# Designing a nanobody against the phosphocarrier protein HPr

The target is HPr from Planctomycetota, a small phosphocarrier protein.

Target sequence: MPVYHATRIVVVRHADGLHARPAEMVARQAMQYKSRVELVRDQRRIDARSILNILTLGAECGVQLIVEAEGDDADAAVEAIARLIESEFTTEAPSHEQRPCGDGG

The site spans two helical segments, an adjoining strand and nearby loops. The binder is a 119-residue nanobody.

Starting sequence: EVQLVESGGGLVQPGGSLRLSCAASGRTSSISYMGWFRQAPGQEREFVALIKLSDGRPDYSDSAKGRFTISRDNAKNTVYLQMNSLKPEDTGVYFCAAVDVDVPDGYYWGQGTQVTVSS

Here is the predicted structure of the unmutated complex.
């Protein structure tokens, strides 16, 4: 029986990183999928359904993560989670250039 | 290693208020977040509120927003949850949580304090 696997490299683009509110949103989204979703930073692998686990990554703006999923809806799960992580969480109106973090120069 | 001690739970009538406290001890200087989860019997723990200790930014669940306020006292390594307009569905054990982003699996739970909202 084939097992669906999906993986995507993402960069955190929330201006304040994966703090409690973005972490909660990721966890709630991961719960909508049958697939087991994990986030990986360096050698640390955490369950994306756990707010506290996500917070332990310390993923500030600009940090690279790997989103991995395994299950029937793995592709959809990875896409949804990756889009959340790459979003700015809130709409910024003052600038049309979207460089929210990691590039202050 | 971090120890968390909750207090302030109790029995209160619907519409009432309670203030929970959670004091952290041990290796507290690297704690990044503190906050509250709750668990009703037979249910999984549910997020209530978290606060980032470095800047005091709070985050709330939908069920808590507008009724509960999380705050901190960094000098005492303590966070508070002011719960107003309590409803019977708020009944459960409230657990303090803390997160240390510098430690693998660096999250900690308290023992819990019972909150019962009943007439």

Numbering runs sequentially along each chain and follows no antibody scheme. All structures and outcomes here are computed predictions, unverified by measurement.

At the start, the binder's CDR2 faces target Asp16, His19, Ala20 and Arg21. Its framework and CDR3 cover the nonpolar patch of target Ile51, Leu52 and Leu55, and CDR3 continues toward target Arg44. Each trial changes the binder and is compared with the best design so far, called the template.

## 1. Positions 33 and 59

The changes are phenylalanine in place of Tyr33 and glutamate in place of Asp59. Tyr33, in CDR1, rests on target His19 and Leu55. Asp59, in CDR2, lies against target Ala20 and Arg21 and hydrogen-bonds to His19 and the Arg21 backbone.

The predicted outcome is essentially no change in affinity, and the template stays. Phe33 makes no lasting contact, while Glu59 keeps the hydrogen bonds and adds one to the target's Ala20 backbone. A longer acid apparently fits here.

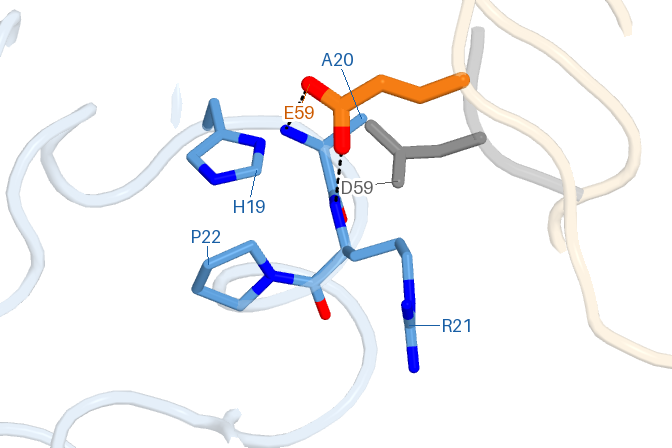
Glutamate (orange) in place of Asp59 (gray), with target His19, Ala20, Arg21 and Pro22 in blue. Dashes in these pictures mark polar contacts in a single prediction; the text goes by what most predictions agree on, which may be fewer bonds.

## 2. Positions 103 and 107

CDR3 takes isoleucine in place of Val103, which grazes target Arg44, and phenylalanine in place of Tyr107, which lies on target Leu52 and Asn53.

The variant probably binds about equally well and is not kept. Both new residues repeat the old contacts, suggesting that the hydroxyl at 107 is dispensable. Elsewhere, binder Arg57 hydrogen-bonds to target His19 and binder Asp62 forms a salt bridge with target Arg21, without evident benefit.

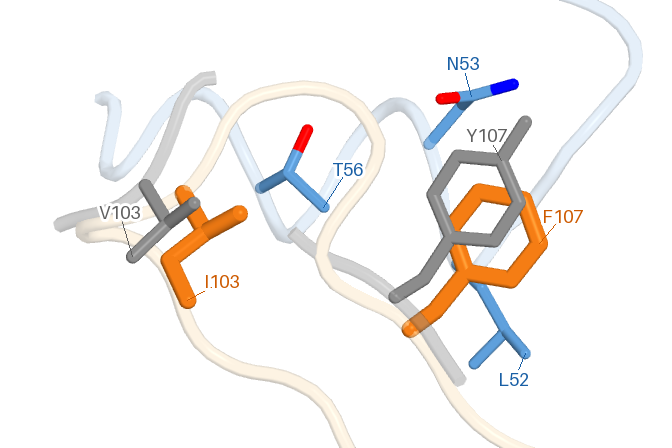
Phenylalanine in place of Tyr107 and isoleucine in place of Val103, with target Leu52, Asn53 and Thr56.

## 3. Positions 50 and 59

CDR2 takes arginine in place of Leu50, which sits on target Ala20, and glutamate in place of Asp59, the partner of target His19 and Arg21.

These changes leave a far weaker predicted binder, with no reliable placement on the target. The template stands. Since trial 1 tolerates Glu59, the likelier cause is Arg50, which brings a long, charged chain to a nonpolar contact.

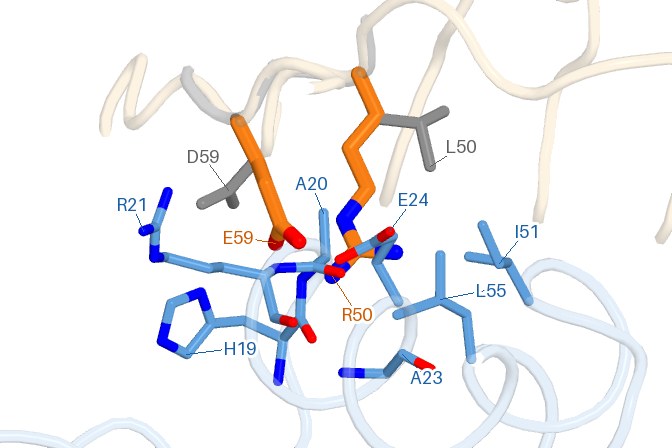
Arginine in place of Leu50 and glutamate in place of Asp59, overlaid on the template's pose near target His19, Ala20 and Arg21.

## 4. Positions 50 and 52

Isoleucine goes in place of Leu50, next to target Ala20, and methionine in place of Lys52, which only brushes target Asp16 and Glu60.

Set against the template, the variant is a weaker predicted binder and is dropped. Its position on the target is uncertain. Isoleucine branches closer to the backbone and may fit poorly, or the lysine's charge may be missed near the target's acids.

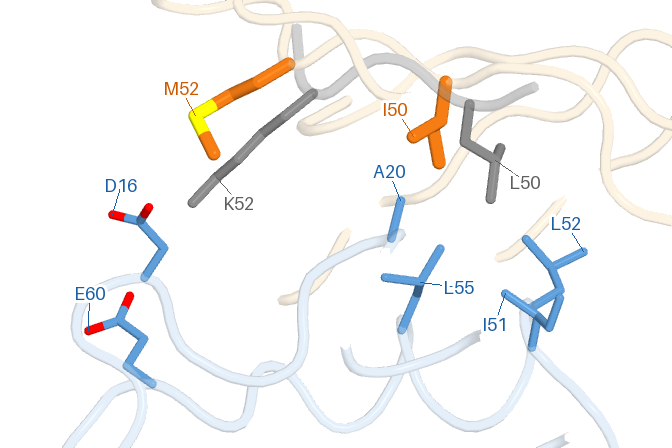
Isoleucine in place of Leu50 and methionine in place of Lys52, with target Asp16, Ala20 and Glu60.

## 5. Positions 33 and 59

This trial pairs phenylalanine in place of Tyr33, which touches target His19 and Leu55, with asparagine in place of Asp59, which hydrogen-bonds to target His19 and the Arg21 backbone.

If these changes are applied, binding is expected to go down, so the template stays. No dependable pose emerges. The variant differs from that of trial 1 only at 59, which suggests that negative charge matters there. A carboxylate suits the exposed backbone NH groups at the start of a helix.

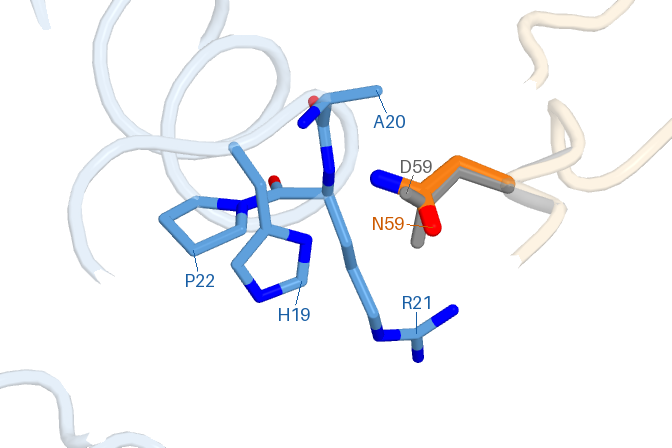
Asparagine in place of Asp59, overlaid on the template's pose beside target His19, Ala20 and Arg21.

## 6. Positions 33 and 107

Lysine goes in place of Tyr33, which meets target His19 and Leu55, and histidine in place of Tyr107, which covers target Leu52 and Asn53.

With these changes, the binder is predicted to hold the target more loosely, and they are discarded. The model cannot place it with confidence. Both changes put more polar groups beside target leucines, and either could be responsible.

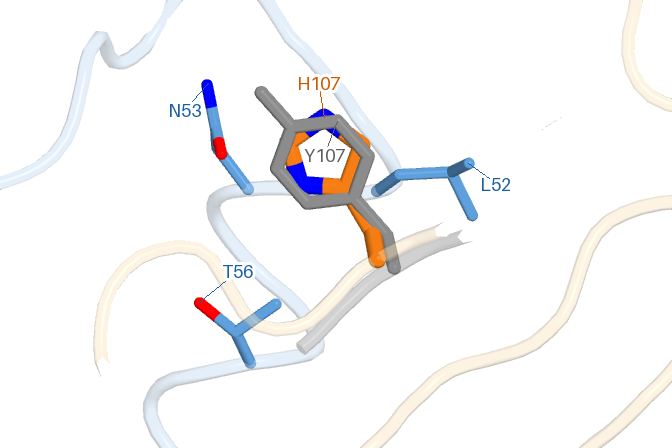
Histidine in place of Tyr107, with target Leu52, Asn53 and Thr56.

## 7. Positions 55 and 104

The changes are serine in place of Asp55, a CDR2 residue with no lasting target contact, and tyrosine in place of Pro104, which skims target Arg44 from CDR3.

The predicted outcome is a gain of affinity, and this variant becomes the template. Tyr104 lies against target Arg44 and hydrogen-bonds to the Arg45 backbone, while Ser55 stays clear. Binder Asp62 also forms a salt bridge with target Arg21. Aromatic rings pack well against arginine, so Tyr104 is the plausible contributor, though it is not tested alone.

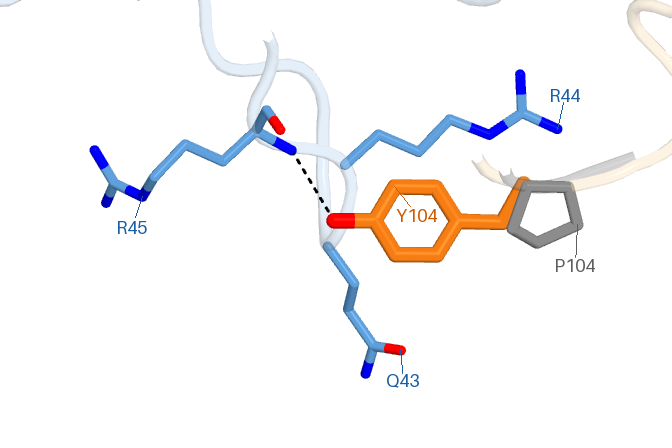
Tyrosine in place of Pro104, with target Gln43, Arg44 and Arg45.

## 8. Positions 33 and 97

Alanine goes in place of Tyr33, now resting on target Leu55, and isoleucine in place of Ala97, which meets target Leu52 at the base of CDR3.

The variant probably binds far worse and is set aside. It has no well-defined pose. Alanine may leave a gap over target Leu55, and isoleucine may crowd target Leu52.

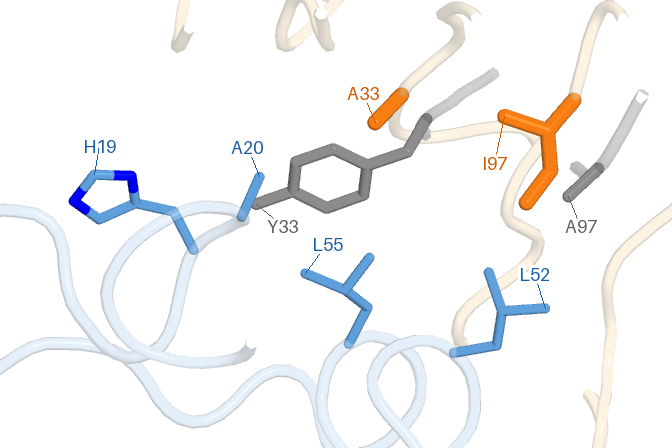
Alanine in place of Tyr33 and isoleucine in place of Ala97, with target His19, Ala20, Leu52 and Leu55.

## 9. Positions 99 and 104

CDR3 takes phenylalanine in place of Val99, which nestles among target Leu52, Leu55 and Thr56. It also takes leucine in place of Tyr104, the partner of target Arg44 and the Arg45 backbone.

The pair leaves a much weaker predicted binder that cannot be placed reliably, and the template is retained. Phenylalanine may be too large for the valine's space, and leucine has neither the tyrosine's ring nor its hydroxyl.

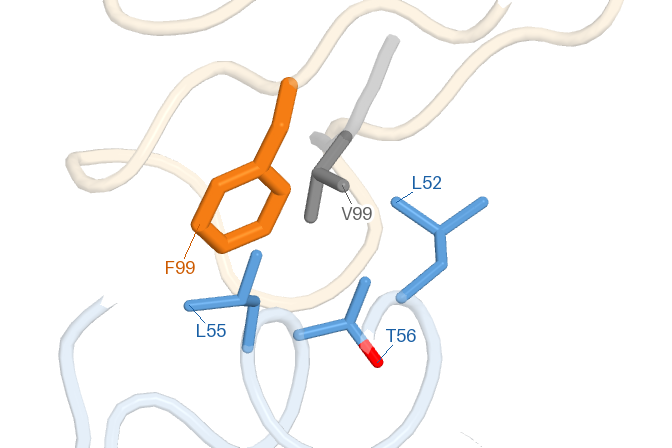
Phenylalanine in place of Val99, with target Leu52, Leu55 and Thr56.

## 10. Positions 33 and 107

Isoleucine goes in place of Tyr33, over target Leu55, and serine in place of Tyr107, which now spans target Leu52, Asn53 and Thr56.

Compared with the template, the variant is a far weaker predicted binder and is not kept. Its pose is unresolved. Losing both rings probably uncovers much of the nonpolar patch, although their separate roles are unknown.

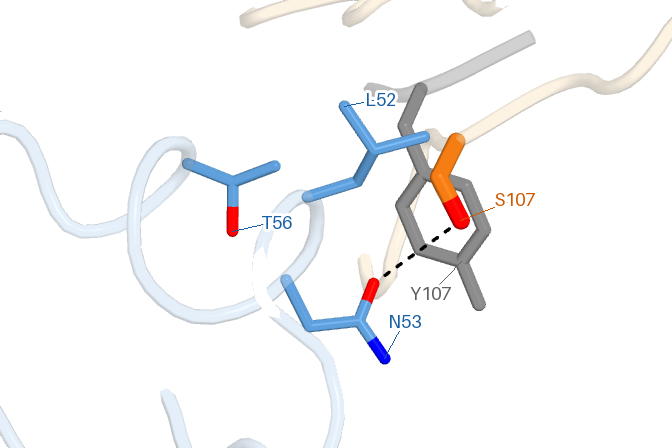
Serine in place of Tyr107, with target Leu52, Asn53 and Thr56.

## 11. Positions 102 and 103

CDR3 takes serine in place of Asp102, which grazes target Arg44, and isoleucine in place of Val103, which now has no persistent contact.

If both are applied, binding is expected to go up, and the variant becomes the template. The backbone of Ser102 hydrogen-bonds to target Arg44, and Ile103 lightly touches target Arg44 and Thr56. A small neutral residue may let the loop settle closer. Ile103 brings no evident gain in trial 2, which points toward serine, but that template differs.

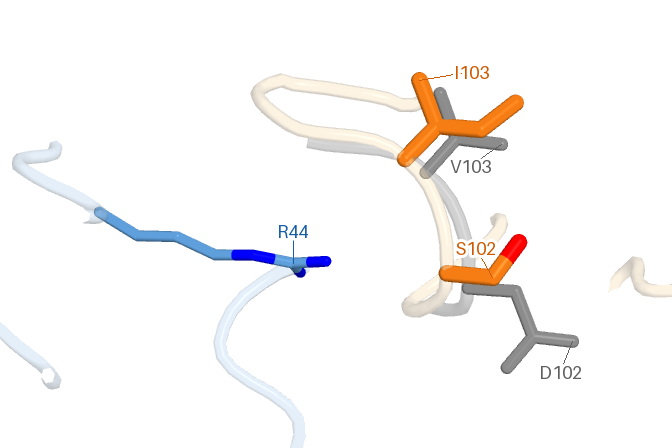
Serine in place of Asp102 and isoleucine in place of Val103, with target Arg44.

## 12. Positions 97 and 107

Phenylalanine goes in place of Ala97 and tryptophan in place of Tyr107. Both old residues contact target Leu52, and Tyr107 also reaches Asn53 and Thr56.

With this pair, the binder is predicted to bind much more loosely, so the template stands. No convincing pose is found. Together with trial 8, this suggests little spare room around target Leu52, although position 97 is never changed alone.

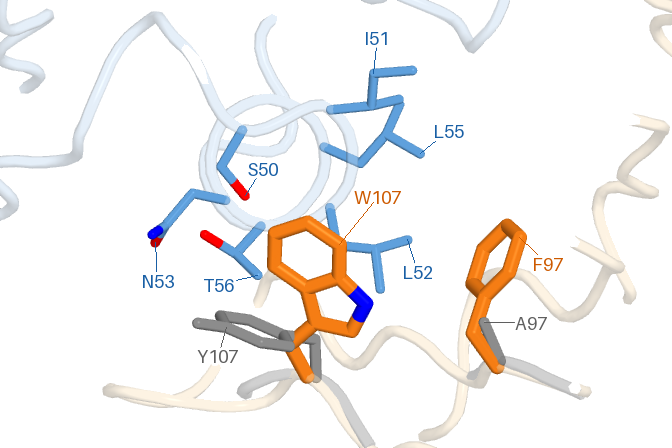
Tryptophan in place of Tyr107 and phenylalanine in place of Ala97, overlaid on the template's pose around target Leu52, Asn53 and Thr56.

## 13. Positions 57 and 106

The changes are glycine in place of Arg57 and aspartate in place of Gly106. Arg57, in CDR2, forms a salt bridge with target Asp16 and a hydrogen bond with His19. Gly106, in CDR3, skims target Thr56.

The predicted outcome is a large loss of affinity, and neither change is kept. Gly57 loses the arginine's contacts, while Asp106 still only skims target Thr56. Binder Val101 also leaves target Gly58, and binder Tyr104 loses its hydrogen bond to target Arg45. Both the missing salt bridge and a disturbed CDR3 may contribute.

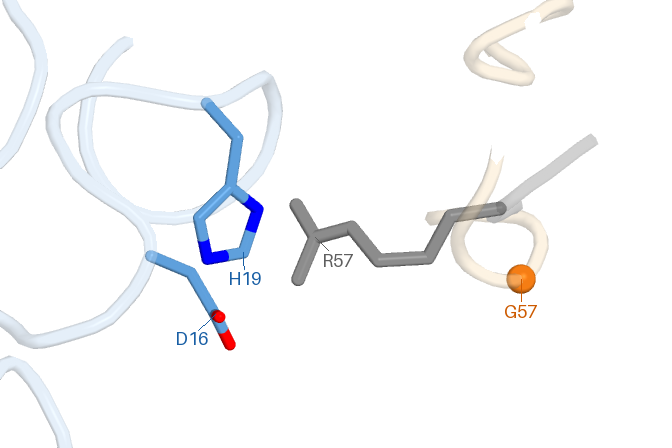
Glycine in place of Arg57, with target Asp16 and His19.

## 14. Positions 33 and 102

Glutamate goes in place of Tyr33, on target Leu55, and arginine in place of Ser102, whose backbone hydrogen-bonds to target Arg44.

The variant probably binds far worse and is dropped. Glu33 makes only glancing contact with target His19, Ala20 and Leu55, and Arg102 loses the bond to Arg44. Binder Asp59 also loses a hydrogen bond to the target's Ala20 backbone. An acid likely covers leucine poorly, and the two arginines may repel.

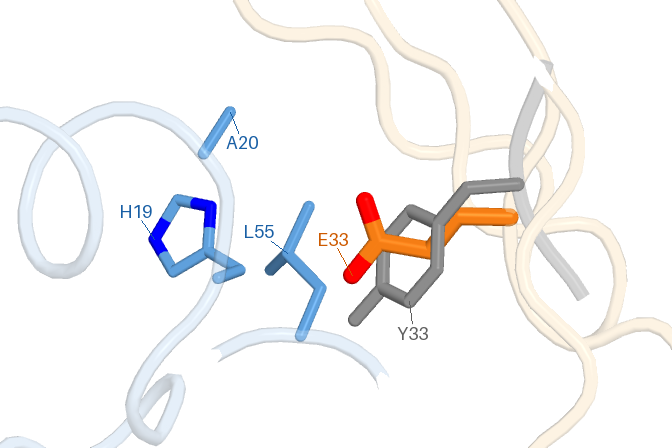
Glutamate in place of Tyr33, with target His19, Ala20 and Leu55.

## 15. Positions 59 and 103

Leucine goes in place of Asp59, which hydrogen-bonds to target His19 and the Ala20 backbone. Aspartate goes in place of Ile103, which brushes target Arg44 and Thr56.

The changes leave a far weaker predicted binder with no trustworthy pose, and the template stays. Leucine's side chain cannot hydrogen-bond, which fits the preference for an acid at 59, though Asp103 may share the blame.

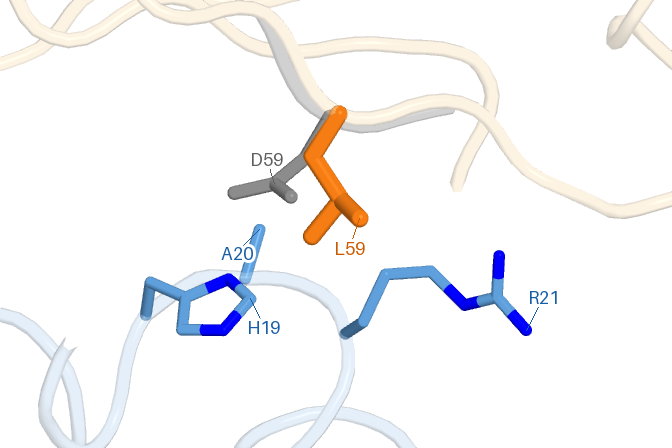
Leucine in place of Asp59, overlaid on the template's pose beside target His19, Ala20 and Arg21.

## 16. Positions 104 and 105

Proline returns in place of Tyr104, which engages target Arg44 and the Arg45 backbone. Asparagine goes in place of Asp105, which lightly touches target Ile46, Asn53 and Thr56.

Against the template, the variant is a weaker predicted binder and is not adopted. Pro104 still lies on target Arg44 but lacks the hydrogen bond to Arg45, and Asn105 remains peripheral. This supports a role for the tyrosine, although the lost charge at 105 could also matter.

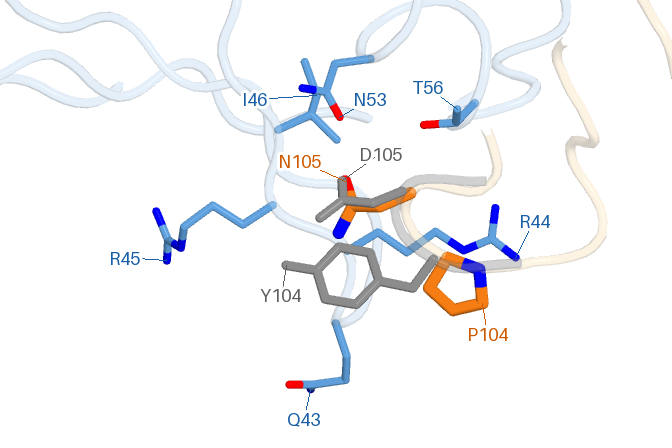
Proline in place of Tyr104 and asparagine in place of Asp105, with target Arg44, Arg45, Ile46, Asn53 and Thr56.

## 17. Positions 50 and 102

Tyrosine goes in place of Leu50, against target Ala20, and asparagine in place of Ser102, whose backbone bonds to target Arg44.

If these are applied, binding is expected to fall sharply, so the template stays. The pose is again uncertain. Every variant that replaces Leu50 fares worse, hinting at a close fit there, but each carries a second change.

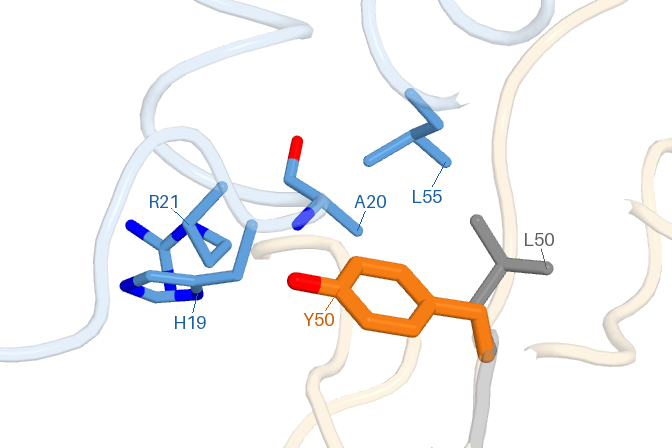
Tyrosine in place of Leu50, overlaid on the template's pose near target His19, Ala20, Arg21 and Leu55.

## 18. Positions 101 and 107

CDR3 takes glutamine in place of Val101, which rests on target Thr56 and Gly58 and bonds to Arg44 through its own backbone. It also takes phenylalanine in place of Tyr107, over target Leu52, Asn53 and Thr56.

Once these changes are adopted, the binder is predicted to bind more tightly, and it becomes the template. Gln101 keeps the valine's contacts and adds a hydrogen bond to the target's Leu55 backbone, while Phe107 matches the tyrosine's contacts. The new bond is the likelier source of the gain, since Phe107 appears neutral in trial 2, but neither change is isolated.

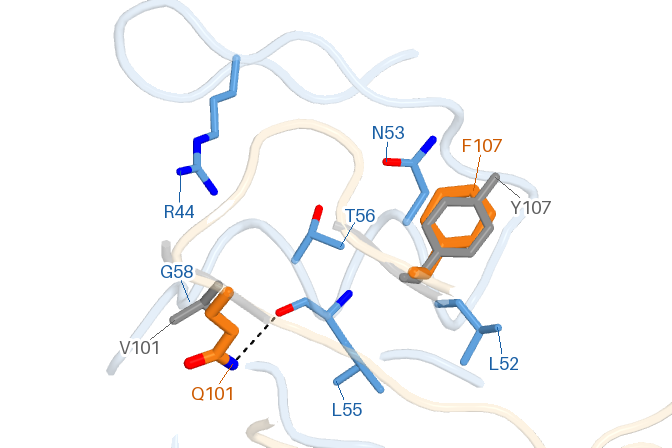
Glutamine in place of Val101 and phenylalanine in place of Tyr107, with target Arg44, Leu52, Asn53, Leu55, Thr56 and Gly58.

## The resulting design

The variant from trial 18 is the best overall. It carries Ser55, Gln101, Ser102, Ile103, Tyr104 and Phe107, has a confidently modelled interface, and is predicted to bind far better than the starting design.

Final sequence: EVQLVESGGGLVQPGGSLRLSCAASGRTSSISYMGWFRQAPGQEREFVALIKLSSGRPDYSDSAKGRFTISRDNAKNTVYLQMNSLKPEDTGVYFCAAVDQSIYDGFYWGQGTQVTVSS

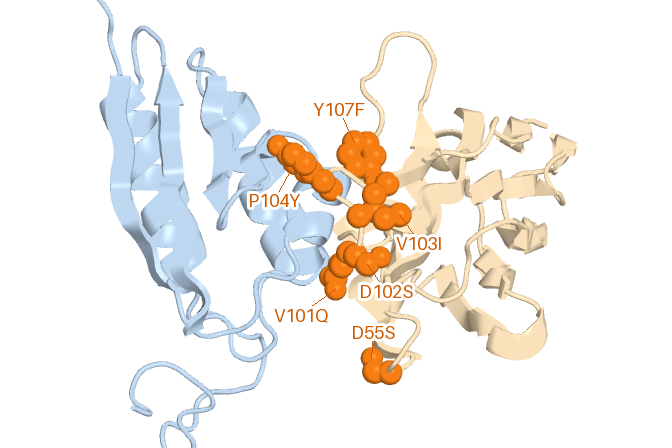
The final complex, with the target in pale blue, the binder in pale orange and the side chains that differ from the start as orange spheres.

## What this target wants

The predictions favor a snug nonpolar cover over target Ile51, Leu52 and Leu55. Binder Phe37, Phe47 and Trp109 contribute to it but are never varied. The rest comes from small Ala97 and Val99, tyrosine at 33, and phenylalanine or tyrosine at 107.

Around target Asp16 to Arg21, they favor binder Arg57 opposite Asp16, Leu50 on Ala20, and an acid at 59 for His19 and the nearby backbone. Binder Asp62 pairs with target Arg21.

The predicted gains all involve CDR3 near target Arg44, and each comes with a hydrogen bond involving a backbone. The favored residues are glutamine at 101, serine at 102 and tyrosine at 104.

Because changes come in pairs, the cautions are inferences. The predictions disfavor extra bulk at 97 and 99, charged or nonaromatic residues at 33, small or more polar residues at 107, and arginine at 102. They also argue against replacing Leu50 or removing the charge at 57 or 59.